Reading nanobody mutations against a SusE domain protein

The target is a SusE outer membrane protein domain-containing protein from Flavobacteriia, possibly a single domain of it: MSKYNYTLFLLLFLIISCQEIINEENISNDTIQLLAPTNDAILATKQKISFNWEFLSGATNYQLQIATPNFAAANQIVLDTLIGGNDFAVDSLAAKSYEWRVKGFNSAFETAYTSNAFSVE

The starting binder is a nanobody, numbered sequentially rather than by an antibody scheme: QVQLVESGGGLVQPGGSLRLSCAASGSLSNILALGWYRQAPGEQRESVASMFSNGIITYADSVKGRFTISRDNAKNTVALQMNSLKPEDTAVYYCHAMQLGSEGSTHYWGQGTQVTVSS

Backbone model:
Amino acid sequence: MSKYNYTLFLLLFLIISCQEIINEENISNDTIQLLAPTNDAILATKQKISFNWEFLSGATNYQLQIATPNFAAANQIVLDTLIGGNDFAVDSLAAKSYEWRVKGFNSAFETAYTSNAFSVE
Amino acid sequence: QVQLVESGGGLVQPGGSLRLSCAASGSLSNILALGWYRQAPGEQRESVASMFSNGIITYADSVKGRFTISRDNAKNTVALQMNSLKPEDTAVYYCHAMQLGSEGSTHYWGQGTQVTVSS
């Protein structure tokens, strides 16, 4: 008795066509590490507030945003600015709940936002 | 929608100069970057020069000192002055804009203008 081995495996390779850009690092899957204010930090009124995050290789700039009370249900976008470094300070904020977030980008690519909550009391 | 219209491409000899211009029109709020990319036949598209809304300018290493990006904010135009052109600068040059949206950035491209550097 001869056995016939039929191995027909259709390997369907989904070729995802990505546009490749030279001279810009693809940071799309990188994450911004926020340093301060830490998540759920409680800060004093009438004081300077510093926002800090880690440098990301391949990012030329960062978008910093602050919302009250948070981005999902924002009453106000308090700050929306483009930063060339990895820190920023505001003179003071009113006593409220806040969320702040950062994304990094270059001319071709961007990260997702990374967010922390904080309050001013 | 952002519309980008390039002009100024052509044929030049090595060592020559060209000036590219790009006019942006449409909904121009929150443009984060405006600049130039290029693509030679069989090659990947590469960034050449970009100007960010905060004034930061970037250049590809291969063009530093030879190319200069400039902007006329009143007319929403960006220009690329290309000096000391080399055969390896031969490519289609694309104007590019990056616009911030609510969830992420949108990228816009012009039609492209051919630059050919040949003796």

Every structure and every verdict on binding here comes from computation, not from experiment.

1. What do Phe52Thr, Asn54Met, His96Thr and Met98Arg do to the starting nanobody? The mutant is predicted to bind far worse, and the model cannot place it reliably. In the starting design, Phe52 of CDR2 lies against the target's Thr60, Asn61, Phe105, Asn106 and Ser107, a patch that a small threonine probably cannot cover. Methionine is also a poor substitute for Asn54's hydrogen bond to target Asn61. The starting design remains the current lead.

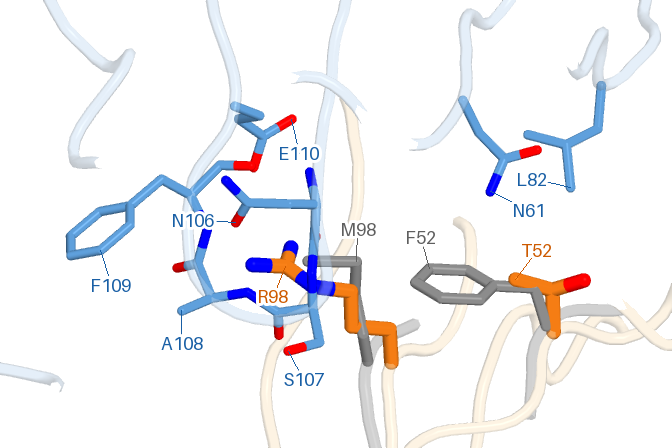
Met98Arg and Phe52Thr, overlaid on the earlier pose near target Asn61 and Asn106 to Glu110, with old side chains gray, new ones orange and target residues blue. In every panel, a dashed line is a polar contact in that particular model; only those that persist from model to model count as bonds in the text.

2. How do Leu32Lys, Asn54Arg, Gly104Arg and Ser105Gly fare? They are predicted to weaken binding greatly, leaving no trustworthy pose. Lysine puts a charge where Leu32 rested on the target's Phe105 ring, and glycine removes the hydroxyl with which Ser105 bonded to target Glu110. Either could matter, as could the arginines.

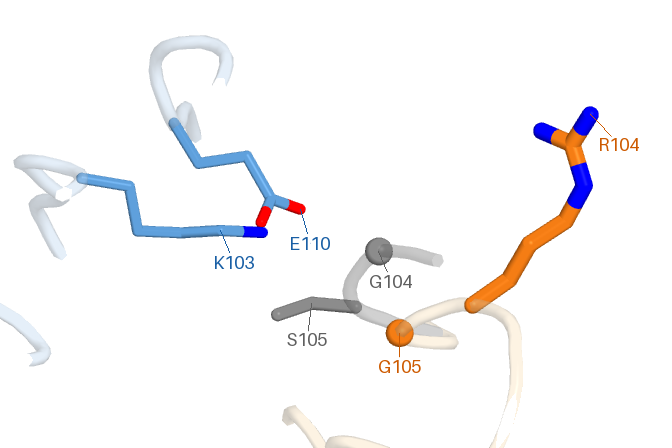
Gly104Arg and Ser105Gly, overlaid on the earlier pose beside target Lys103 and Glu110.

3. What comes of Leu32Ile and Ala33Val in CDR1? This mutant is a better predicted binder and becomes the current lead. Ile32 keeps the contact with target Phe105 and adds Leu82, while Val33 reaches target Ser107, where alanine had no lasting contact. These branched side chains may fill the space more snugly, although the binder's Arg45 leaves target Ile21.

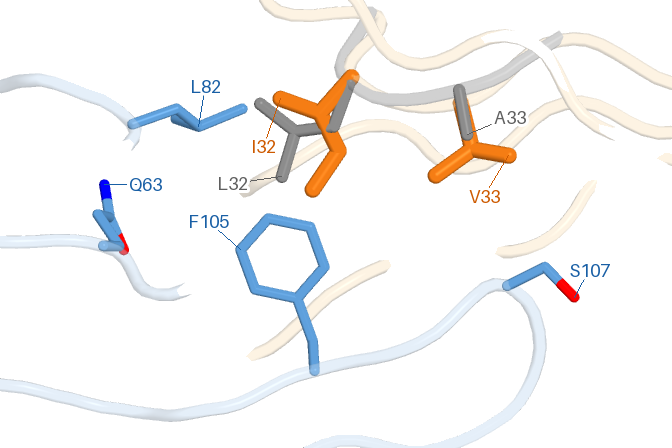
Leu32Ile and Ala33Val with target Leu82, Phe105 and Ser107.

4. What happens with Ser102Ile and Ser105Val in CDR3? By the model, the mutant is much less likely to bind. Ile102 gains a backbone hydrogen bond to target Arg101, and Val105 sits against target Phe105 and Glu110. Valine keeps the backbone bond to Glu110 but cannot make serine's side-chain bond, which may leave that carboxylate poorly satisfied. The binder's Ile32 also loses target Leu82.

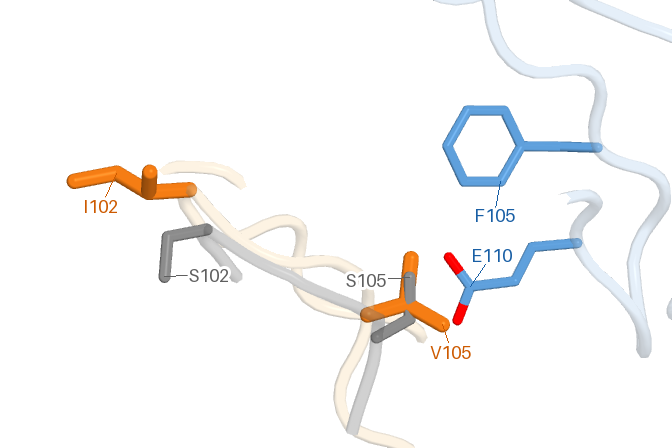
Ser105Val and Ser102Ile, with target Phe105 and Glu110.

5. How does the current lead respond to Met98Lys and Leu100Asn? It is predicted to bind better, and both mutations are kept. Met98 lay against target Ser107 and Ala108, whereas Lys98 hydrogen-bonds to the backbone of Asn106 and Phe109 and forms a salt bridge with Glu110. Asn100 trades leucine's packing on target Gln63 for hydrogen bonds to Gln63 and Lys103. This polar surface seems to suit polar partners, though the binder's Tyr37 loses its bond to the target's Ser107 backbone.

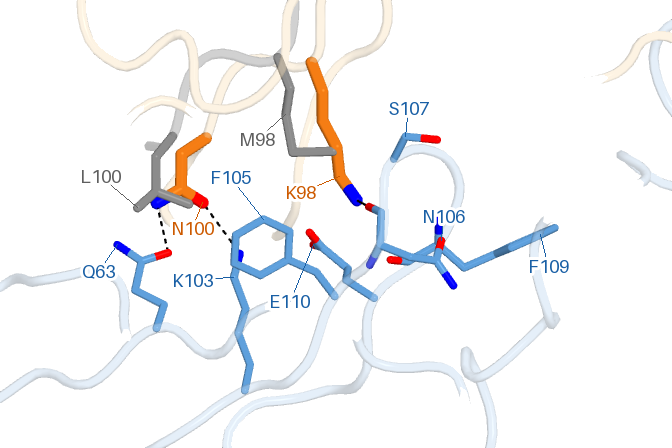
Met98Lys and Leu100Asn among target Gln63, Lys103, Asn106, Phe109 and Glu110.

6. What follows from Ile32Gln, Ser50Asp, Asn54Asp and Ile56Gly? The result is a far poorer predicted binder with no dependable pose. Ile32 and Asn54 both touched the target's nonpolar Leu82, so a more polar residue at one and a charge at the other may fit badly. Ser50 and Ile56 only grazed the target, but their replacements could unsettle CDR2.

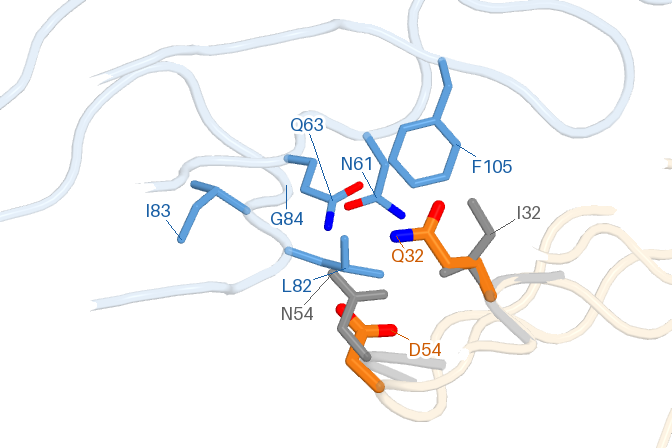
Asn54Asp and Ile32Gln, overlaid on the earlier pose near target Asn61, Leu82 and Phe105.

7. What is the effect of Leu34Thr, Phe52Trp, Ser102Phe and Gly104Asp? Together they are predicted to strengthen binding, and all are carried forward. Trp52 covers the same target patch as phenylalanine with a larger ring. Phe102 reaches target Gln65, Phe71 and Ile77, and its backbone bonds to Arg101. The binder's Glu103 gains a salt bridge to Arg101 and a backbone bond to target Lys103, and its Tyr37 bonds to the target's Ala108 backbone. Not every mutation need be helping: Thr34 makes no stable contact, and Asp104 sits near the like-charged target Glu110.

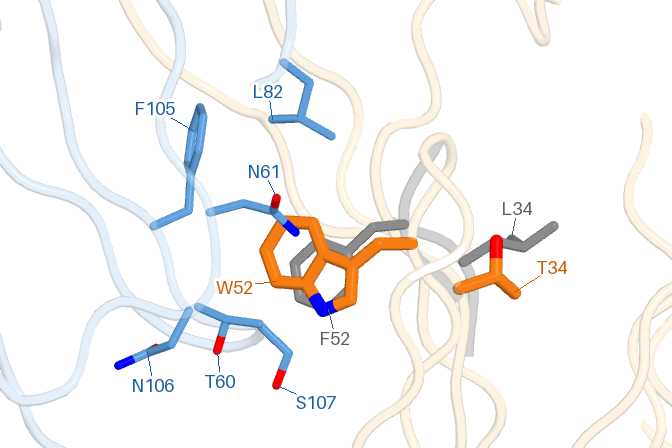
Phe52Trp and Leu34Thr, with target Thr60, Asn61 and Phe105 to Ser107.

8. Where do Trp52Leu, Lys98Leu, Glu103Asp and His107Ile take the design? Predicted binding is far worse, and the pose becomes uncertain. Leucine offers neither Trp52's broad ring nor the amine that tied Lys98 to target Glu110. The shorter Asp103 may fall short of target Arg101, and isoleucine cannot make His107's bond to the target's Ala108 backbone. The individual costs cannot be separated.

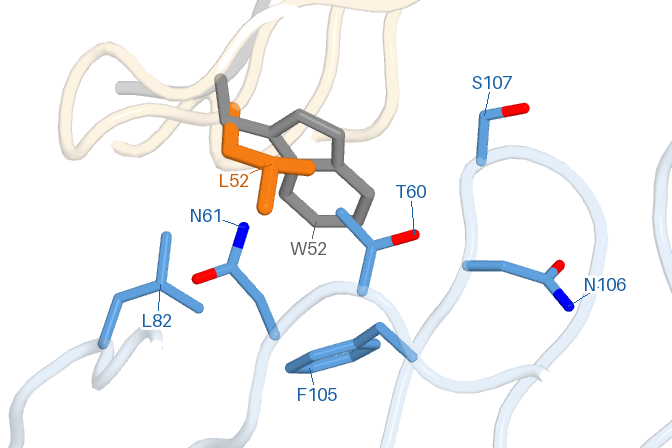
Trp52Leu, overlaid on the earlier pose against target Thr60, Asn61 and Phe105 to Ser107.

9. What about Phe102Asp with Ser105Lys? This pair is predicted to weaken binding sharply, and no convincing complex emerges. Aspartate brings a charge to where Phe102 met the target's hydrophobic Phe71 and Ile77. Lysine might seem a natural partner for target Glu110, but it may be too long for a site where serine bonded at close range.

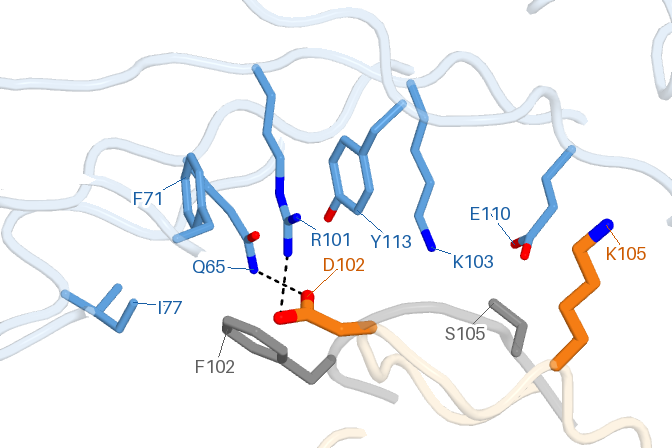
Phe102Asp and Ser105Lys, with target Phe71, Ile77, Arg101 and Glu110.

10. How do Ile32Leu, Trp52Phe, Asn100Leu and Asp104Pro compare with the current lead? They make a much poorer predicted binder. Leu32 touches target Leu82 as well as Phe105, but Phe52 no longer reaches Ser107, and Leu100 gives up the hydrogen bonds to Gln63 and Lys103. Proline removes the like charge near target Glu110 yet may reshape CDR3, since the binder's Phe102 leaves target Phe71 and Ile77.

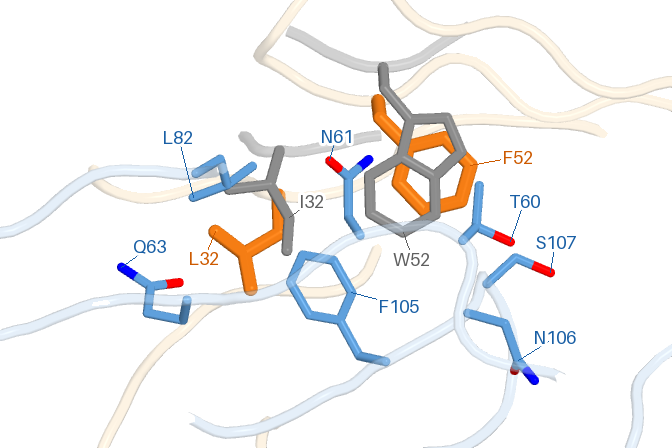
Trp52Phe and Ile32Leu, with target Asn61, Leu82, Phe105 and Ser107.

11. What do Ser50Arg and Asn54Arg do in CDR2? The model finds the mutant far less likely to bind and settles on no reliable pose. Ser50 only brushed target Glu24 and Ser107, while Asn54 bonded to Asn61 and rested against Leu82. Long, charged arginines plausibly crowd these sites.

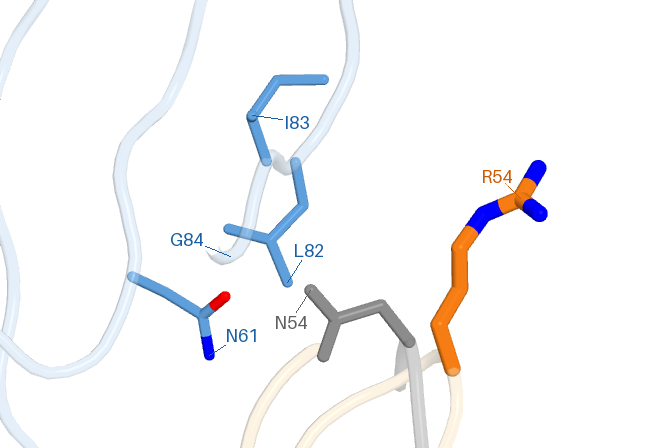
Asn54Arg, overlaid on the earlier pose near target Asn61, Leu82 and Gly84.

12. How do Ile56Val and Thr58Trp turn out? The mutant is predicted to bind worse. Both positions skim the target before and after, and even tryptophan only grazes Asn23, Glu24 and Thr60. Farther away, the binder's His96 and Lys98 gain contact with target Ser107, but Lys98 loses its salt bridge to Glu110 and Asn100 its bond to target Lys103. The local contacts do not explain that shift.

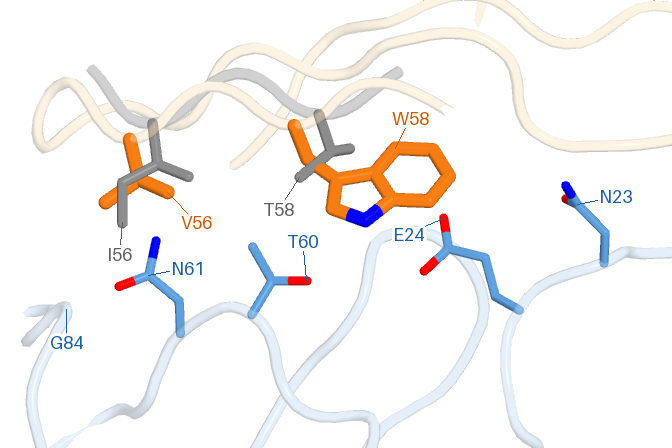
Ile56Val and Thr58Trp beside target Asn23, Glu24, Thr60 and Asn61.

13. What results from Ser50Pro, Ser53Lys, Lys98Arg and Asn100Ser? A large weakening of binding is predicted. Arg98 bonds along the target backbone from Asn106 to Phe109 but lacks lysine's salt bridge to Glu110, and Ser100 appears too short to reach target Gln63 and Lys103. Pro50 meets target Ser107 while Val33 leaves it, and Lys53 hardly touches the target. The binder's Ser47 also loses its backbone bond to target Ile22.

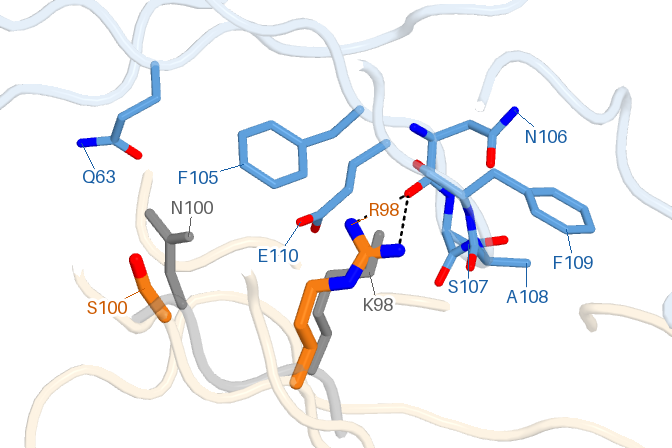
Lys98Arg and Asn100Ser, with target Gln63 and Phe105 to Glu110.

14. What do His96Gln and His107Ile bring? The mutant is predicted to bind about as well as the current lead, which stays. Gln96 gains a hydrogen bond to the target's Ser107 backbone, while Ile107 keeps histidine's packing on Ala108 without its hydrogen bond. These changes may offset each other. Bonds from Ser47 to target Glu24 and from Asn100 to target Lys103 also disappear, with little net effect.

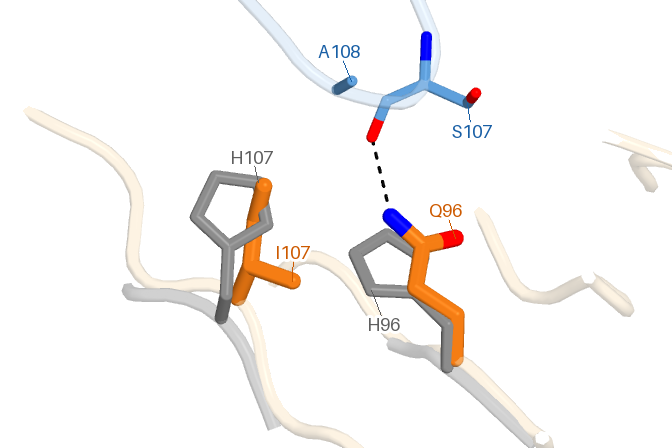
His107Ile and His96Gln beside target Ser107 and Ala108.

15. How does the design take Thr58Ser and Ser105Asp? It is predicted to bind far worse. Position 58 stays in marginal contact with target Thr60. Asp105 gains a salt bridge to target Lys103, but replaces serine's hydrogen bonds to Glu110 with a negative charge beside that same carboxylate. Repulsion is a likely cause, and the binder's Glu103 also loses its backbone bond to target Lys103.

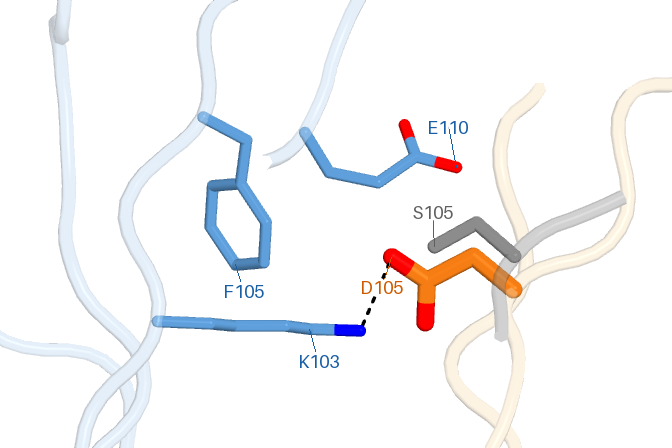
Ser105Asp with target Lys103, Phe105 and Glu110.

16. What happens with Ile56Asp and Phe102Ser? Predicted binding is essentially unchanged, and the current lead is retained. Ser102 gives up the ring's contacts with target Gln65, Phe71 and Ile77 but keeps the backbone bond to Arg101. Asp56 adds a hydrogen bond to target Asn61, which isoleucine only brushed. Either that bond compensates or the ring matters less than its contacts suggest.

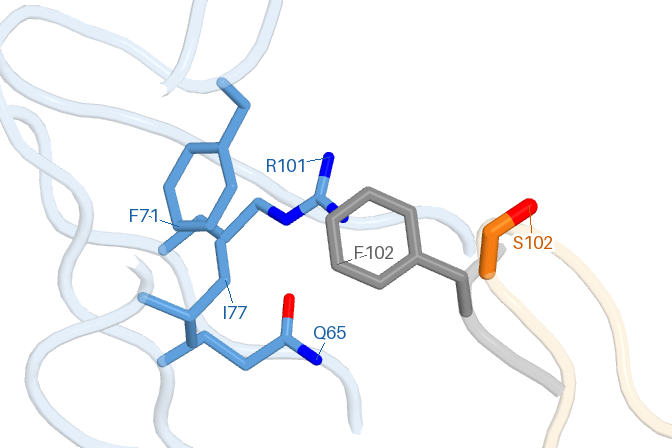
Phe102Ser with target Gln65, Phe71, Ile77 and Arg101.

The best design overall is mutant 7, a far better predicted binder than the start, with a confidently modelled interface. It carries Leu32Ile, Ala33Val, Leu34Thr, Phe52Trp, Met98Lys, Leu100Asn, Ser102Phe and Gly104Asp: QVQLVESGGGLVQPGGSLRLSCAASGSLSNIIVTGWYRQAPGEQRESVASMWSNGIITYADSVKGRFTISRDNAKNTVALQMNSLKPEDTAVYYCHAKQNGFEDSTHYWGQGTQVTVSS

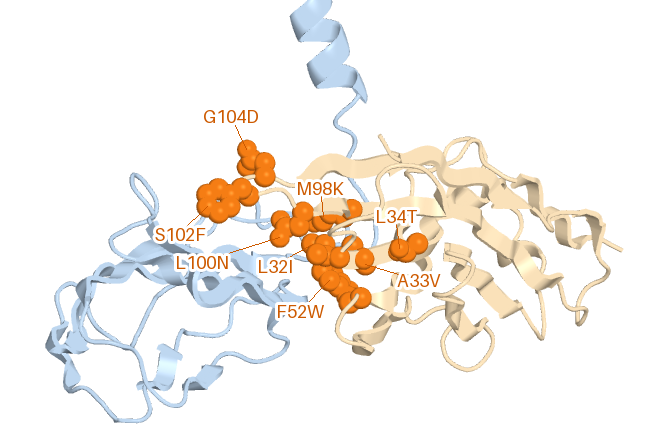
The whole final complex, with the target pale blue, the binder pale orange and side chains that differ from the start as orange spheres.

What does this target want from a binder? Every mutant combined several mutations, so these preferences are inferences. Around the target's Phe105 and Ser107, the predictions favor branched hydrophobic residues at binder positions 32 and 33 and a broad aromatic ring at 52, with Asn54 bonding to target Asn61. The binder's Tyr37 and Gln44 to Ser47, never mutated, hold the target's Ile21 to Glu24 loop in the model.

In CDR3, the predictions favor well-matched polar groups: Lys98 and Ser105 for target Glu110, Asn100 for target Gln63 and Lys103, and Glu103 for target Arg101. Binder positions 56, 96, 102 and 107 appear more forgiving, at least in the pairs tried.

The changes to avoid are a nonaromatic residue at 52, arginine or leucine at 98, and any of the tested replacements for Asn54, Asn100 or Ser105, especially a negative charge at 105. Each appeared only in mutants predicted to bind far worse.